Fitting a minibinder to a helical surface

A protein surface that mixes leucines with charged side chains poses two chemical problems at once: a binder must cover the nonpolar atoms, and it must supply partners for any polar groups it shields from water. Here that surface is a set of helices and loops on 2-C-methyl-D-erythritol 2,4-cyclodiphosphate synthase from Nitrosococcus oceani, and the binder has 82 residues.

Target sequence: MRIGHGFDAHRFGSTGKLILGGVEIPHEQGLIAHSDGDVVIHALCDALLGGAALGDIGRHFPDTSAEFKNADSQKLLHRVMVLLKEHGFKVSNGDMTIIAQIPKLAPYLPAMRETLALALGLPLQRFNIKATTTERMGYIGRAEGIAAHAVVLLLEEQ

Starting binder: QNLYSASSREEFMRAFRNIAESRGGRLTRDLQRSIFRLAAIYFGQAEVYDAIKAQMLSEYPGEPLTEEDKAAIEADKARYVQ

In silico complex, binder last:
């Protein structure tokens, strides 16, 4: 078995939509990014690649690629899952924490969990996602942006 | 196996059934939008995508979709399905 960890953070400031875990969240601003700004999926991709010892998103999906400039992060996650299978890995379980002062994320966590579990091919009992604030401390507490952590356990099958 | 390429219909359907059962065997509007988008991404062939969508709806009743939901689903199909 192999453990993978990912972390991503982006600042608010986009006029686009706020998208987290593949779910559109009502909010005044989206996150500034080259993609749709989905820090949850980006952290998950880095955890998956890290567990496989394949580096990170930037190694496989450089910002200079026109193919990924306007990319849906769910498409990115799918490409990472194909890569894991090509290297003989599958996901056993995963857990995520979104770190955000605003907006309130609790109403959207069930949809994120379902979307990501389906994308990973996991039953819901093997995938969790939760949110927390930093109690108004630091860049999260000042509502400057959103961060996410992901942890996955990978199995070698074959 | 957790294969999520265009050829892994059985694994996708197994994960989908688990999610649907956790919802009491019902497909909410939001769930339909997310699962059909993932199906479009994962199964980029029109015949396969249409068959998977039909199979999901035949196994579990879906809540009525708004016109906005229908438009979003068609836009995702147009973007990802050939």
């Amino acid at each position: 078995m192999r453990i993978g960890h990912g972390f991503d953070a982006h600042r608010f400031g986009s006029t686009g939509k706020l998208i987290l875990g593949g779910v559109e969240i009502p909010h005044e601003q989206g996150l500034i990014a080259h993609s749709d700004g989905d820090v949850v999926i980006h952290a998950l991709c880095d955890a998956l690649l890290g567990g496989a010892a394949l580096g990170d998103i930037g190694r496989h999906f450089p910002d200079t690629s026109a193919e990924f400039k306007n990319a849906d992060s769910q498409k990115l996650l799918h490409r990472v899952m194909v890569l894991l299978k090509e290297h003989g890995f599958k996901v056993s379980n995963g857990d995520m924490t979104i770190i955000a002062q605003i907006p309130k994320l609790a109403p959207y966590l069930p949809a994120m969990r379902e979307t990501l579990a389906l994308a990973l091919g996991l039953p819901l009992q093997r995938f969790n996602i939760k949110a927390t604030t930093t109690e108004r401390m630091g860049y999260i507490g000042r509502a400057e942006g959103i961060a996410a952590h992901a942890v996955v356990l990978l199995l070698e099958e074959q | 196996q957790n294969l999520y390429s265009a050829s892994s219909r059985e694994e996708f359907m197994r994960a989908f059934r688990n999610i649907a059962e956790s919802r009491g065997g019902r497909l909410t509007r939001d769930l339909q939008r997310s699962i059909f988008r993932l199906a479009a991404i994962y199964f980029g062939q029109a015949e396969v995508y249409d068959a998977i969508k039909a199979q999901m709806l035949s196994e579990y009743p879906g809540e009525p979709l708004t016109e906005e939901d229908k438009a979003a689903i068609e836009a995702d199909k147009a973007r990802y399905v050939q």

All structures and outcomes here are predictions, with no experimental measurements behind them.

At the start, binder helix 1 lies against target E114, L118 and the loop from G121 to L124. Helix 2 runs from target L118 across H78 to D72, and helix 4 meets N70 and D72. Each trial modifies the baseline, the best design so far, and is ranked against it. Mutations always name binder residues.

Trial 1 makes S7M, replacing a loop serine that has no persistent contact with the target. The design ranks far higher and becomes the baseline. M7 rests against target G121, while binder A6 gains contacts with target M81 and V82 and a backbone hydrogen bond to H78. Glycine leaves its backbone exposed, and a long nonpolar side chain covering it probably helps seat the whole binder loop.

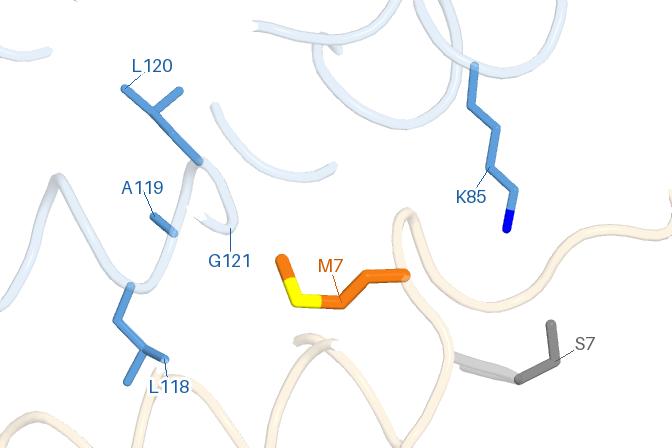
S7M near target L118, A119 and G121 (blue), with the old side chain (gray) overlaid on the pose of the new one (orange). Throughout, dashed lines are the polar contacts of just the one model drawn; the text counts only contacts that most of the models share.

Trial 2 combines L38T/V48R/D69E. Binder L38, in helix 2, touches target T115, L118 and A119, whereas V48 in helix 3 and D69 in helix 4 make no lasting contact. The modelled interaction gets stronger, and all three mutations are carried forward. The smaller T38 keeps only L118, and R48 and E69 stay out of contact. Elsewhere, binder R37 gains a hydrogen bond to the target G22 backbone, and binder Y80 settles against target D72. No single mutation can be given the credit.

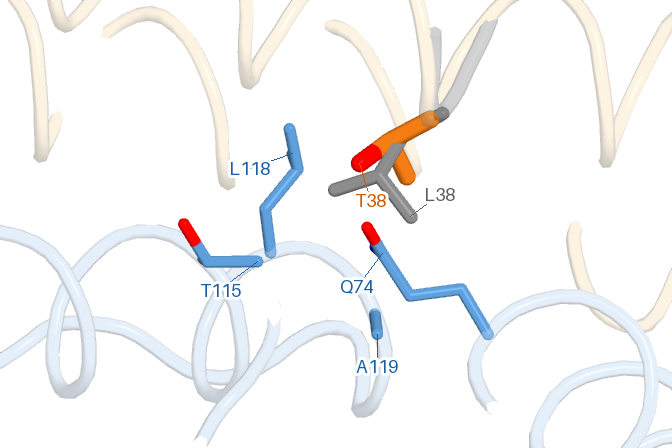
L38T with target Q74, T115, L118 and A119.

Trial 3 tests S5H/F16I/N18Y. Loop residue S5 grazes target H78, V82 and K85. In helix 1, F16 grazes target L118, while N18 lies on P123 and hydrogen-bonds to Q125 and the L124 backbone. The variant is inferior by the score and is dropped. H5 makes a backbone hydrogen bond to target K85 and I16 stays marginal, while Y18 retains P123 but loses both hydrogen bonds. Losing the compact amide may be the cost, though it is not tested alone.

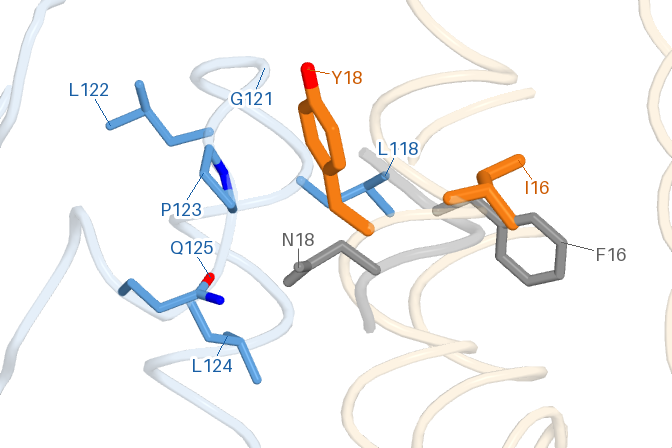
N18Y and F16I with target L118 and the stretch from G121 to Q125.

Trial 4 introduces M7A/N18E/Y60F, changing the methionine on target G121, the asparagine beside target P123, and a loop tyrosine without stable contacts. It ranks far lower. A7 no longer reaches G121, binder A6 loses its hold on target H78, M81 and V82, and E18 touches P123 without the hydrogen bonds. F60 remains out of contact. Both the shorter side chain at 7 and the loss of a hydrogen-bond donor at 18 plausibly contribute.

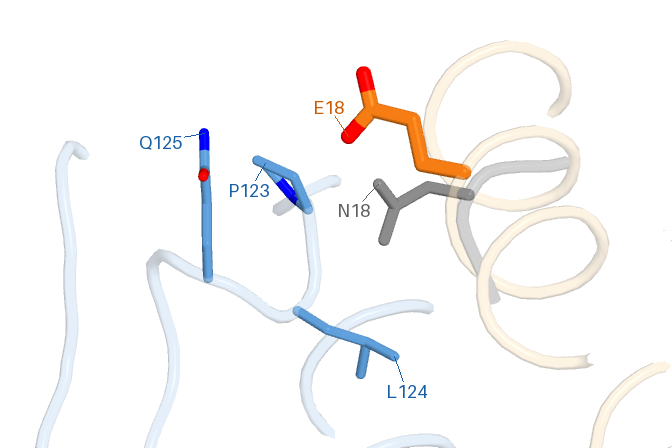
N18E beside target P123, L124 and Q125.

Trial 5, E11Y, replaces a helix 1 glutamate that forms a salt bridge with target K90. The modelled interaction gets weaker. Y11 lies against target G121 and hydrogen-bonds to its backbone, but these contacts apparently do not repay the lost charge pair.

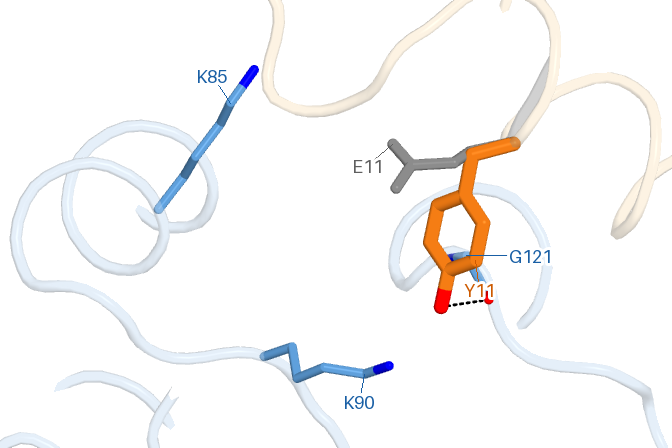
E11Y with target K85, K90 and G121.

In trial 6, F12W enlarges the helix 1 ring that rests on target L118. The result is far inferior by the score. W12 still touches L118, but the binder loses the E11 salt bridge to target K90 and the packing of Y80 against target D72. The bulkier indole may shift how the binder sits.

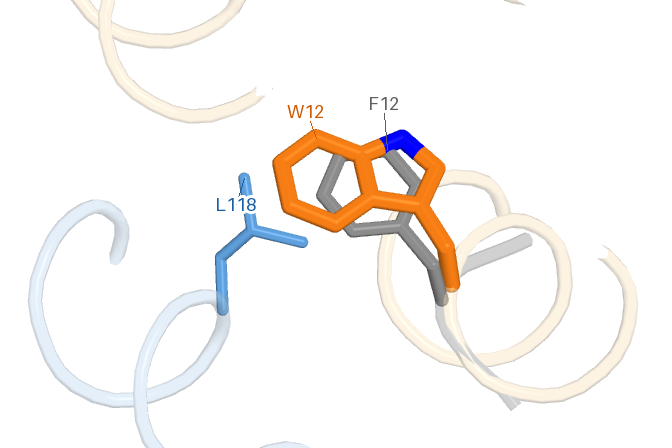
F12W beside target L118.

Trial 7 makes I19R in helix 1, where the isoleucine sits among target E114, L118 and L124. The modelled interaction becomes much weaker. R19 forms a salt bridge with target E114 and a hydrogen bond to the L122 backbone, yet it loses L124, and binder A15 and N18 lose contacts with the same target loop. A long charged side chain seems to disrupt a snug nonpolar fit, even when it finds an opposite charge.

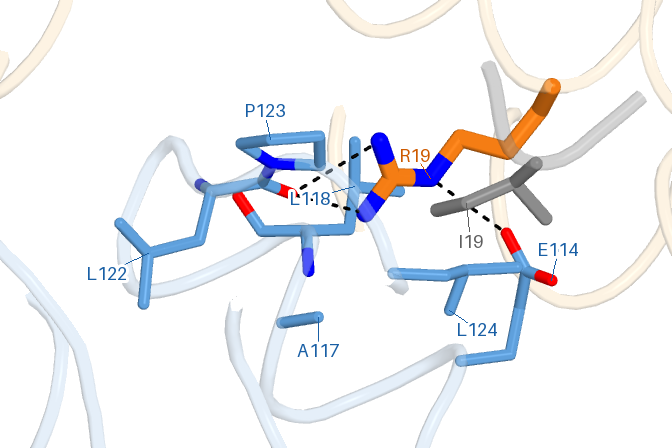
I19R with target E114, L118, L122 and L124.

Trial 8 tests S5D, at the loop serine that lightly brushes target H78, V82 and K85. It ranks slightly higher and becomes the baseline. D5 only skims V82 and K85, and binder A6 loses its hydrogen bond to H78. Attraction to the lysine might help, but the contacts do not explain this small gain.

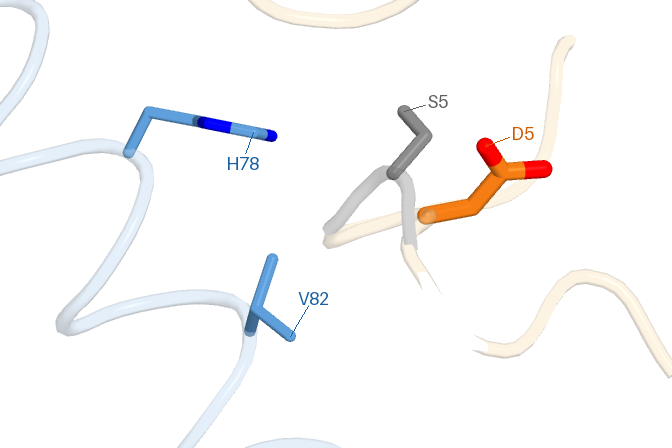
S5D near target H78 and V82.

Trial 9, M7Y, exchanges the methionine on target G121 for an aromatic residue. The ranking is essentially unchanged, so M7 stays. Y7 also covers G121 and adds a hydrogen bond to the target L118 backbone, suggesting that reach matters more here than exact shape.

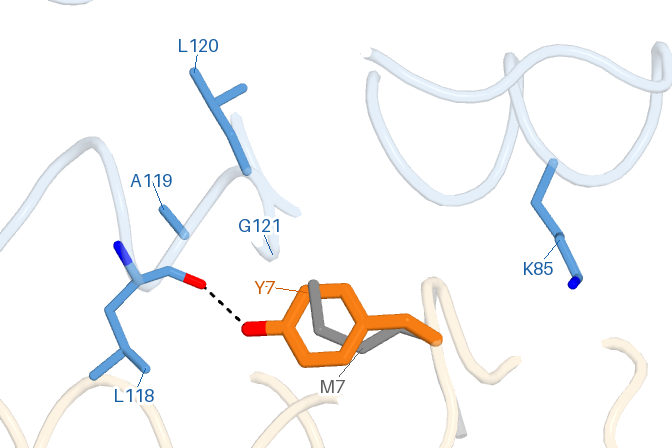
M7Y with target K85 and the stretch from L118 to G121.

Trial 10 reverses a charge with D50R, at a helix 3 position that makes no regular contact. The variant ranks about level and is not kept. R50 does not engage the target either, which probably explains the indifference.

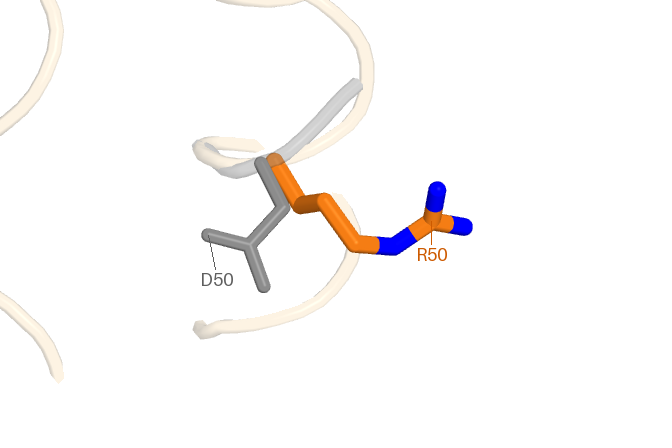
D50R, with no target residue near enough to be drawn.

Trial 11 makes I35T in helix 2, where the isoleucine touches target L118. The modelled interaction is about as strong as before, and the baseline stands. T35 still meets L118, perhaps because threonine keeps a branched shape and a methyl group.

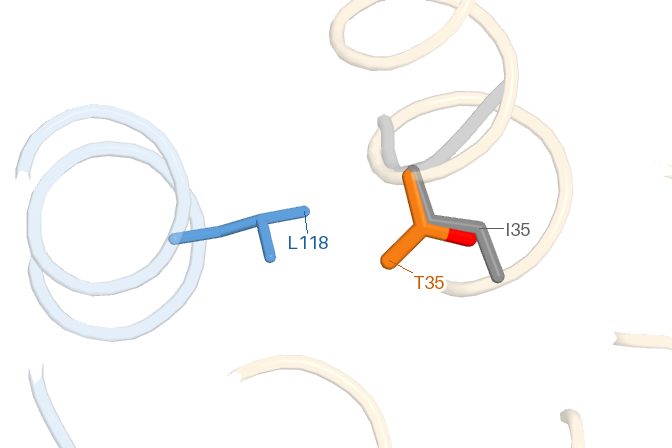
I35T beside target L118.

Trial 12 combines M7N/F12V/I41S. Binder M7 covers target G121, F12 meets L118, and I41 in helix 2 lies against Q74 and H78. The design ranks far lower. No reliable binding arrangement is predicted, so new contacts cannot be described. Trimming three nonpolar side chains together probably removes too much packing, though their separate shares are unknown.

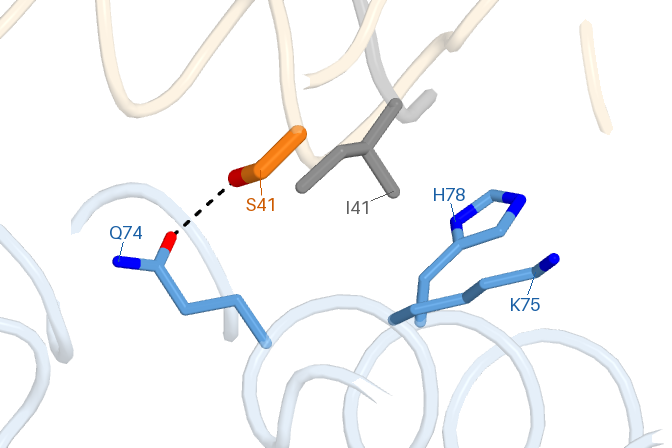
I41S with target Q74, K75 and H78.

Trial 13, A15L, enlarges a helix 1 alanine that sits against target G121. It is slightly inferior by the score. L15 reaches target L118, G121, L122 and P123, but binder M7 loses G121, and binder I19 and I35 lose L118. The leucine appears to gain its contacts by displacing its neighbours.

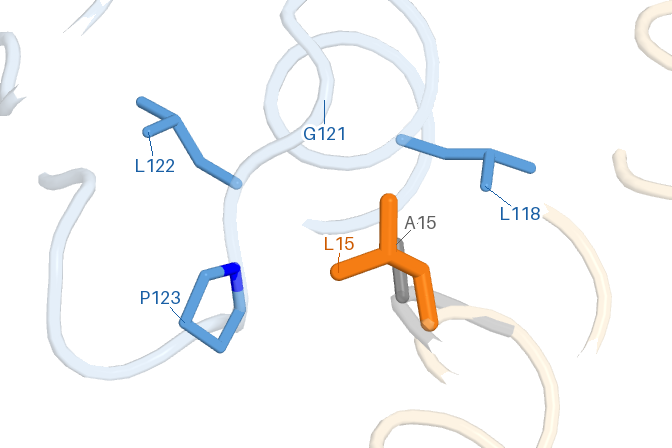
A15L with target L118, G121, L122 and P123.

Trial 14 makes S34N, at a helix 2 serine that hydrogen-bonds to target T115. The ranking hardly moves, and S34 stays. N34 only brushes target A111 and T115, so that hydrogen bond seems to contribute little.

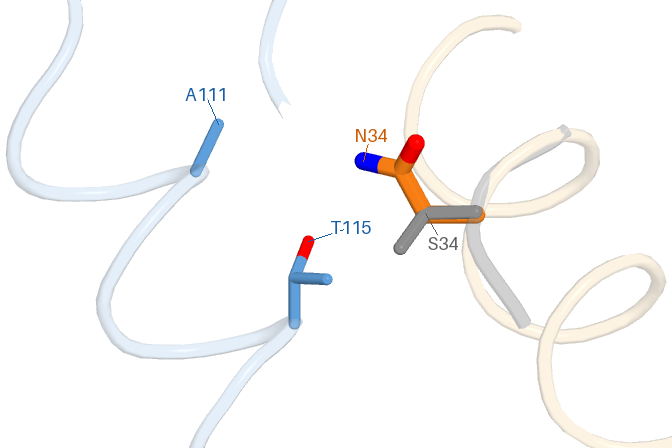
S34N near target A111 and T115.

The best design overall is the baseline from trial 8, carrying S5D/S7M/L38T/V48R/D69E. It ranks far higher than the start, and its interface is predicted with confidence.

Final binder: QNLYDAMSREEFMRAFRNIAESRGGRLTRDLQRSIFRTAAIYFGQAERYDAIKAQMLSEYPGEPLTEEEKAAIEADKARYVQ

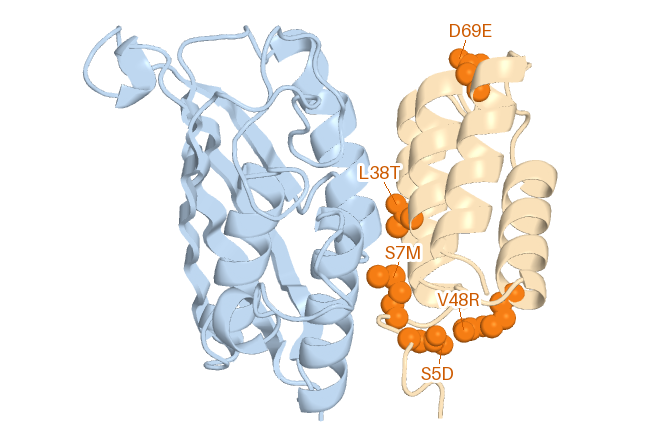
The final complex, with the target pale blue, the binder pale orange, and side chains that differ from the start as orange spheres.

The predictions favor a binder that covers target L118 and the G121 to L124 loop with well-sized side chains: methionine or tyrosine at binder position 7, phenylalanine at 12, a small alanine at 15 and a nonpolar isoleucine at 19. Around these, they favor glutamate at 11 and, less certainly, asparagine at 18, with a slight preference for aspartate at 5. Threonine is tolerated at 35 and 38. Binder I41 and Y42 cover target H78, binder R23 pairs with target E114, and binder R37, R79 and Y80 surround target D72, although none of these is tested alone. The predictions argue against extra bulk at 12 or 15, arginine at 19, and stripping several nonpolar contacts at once.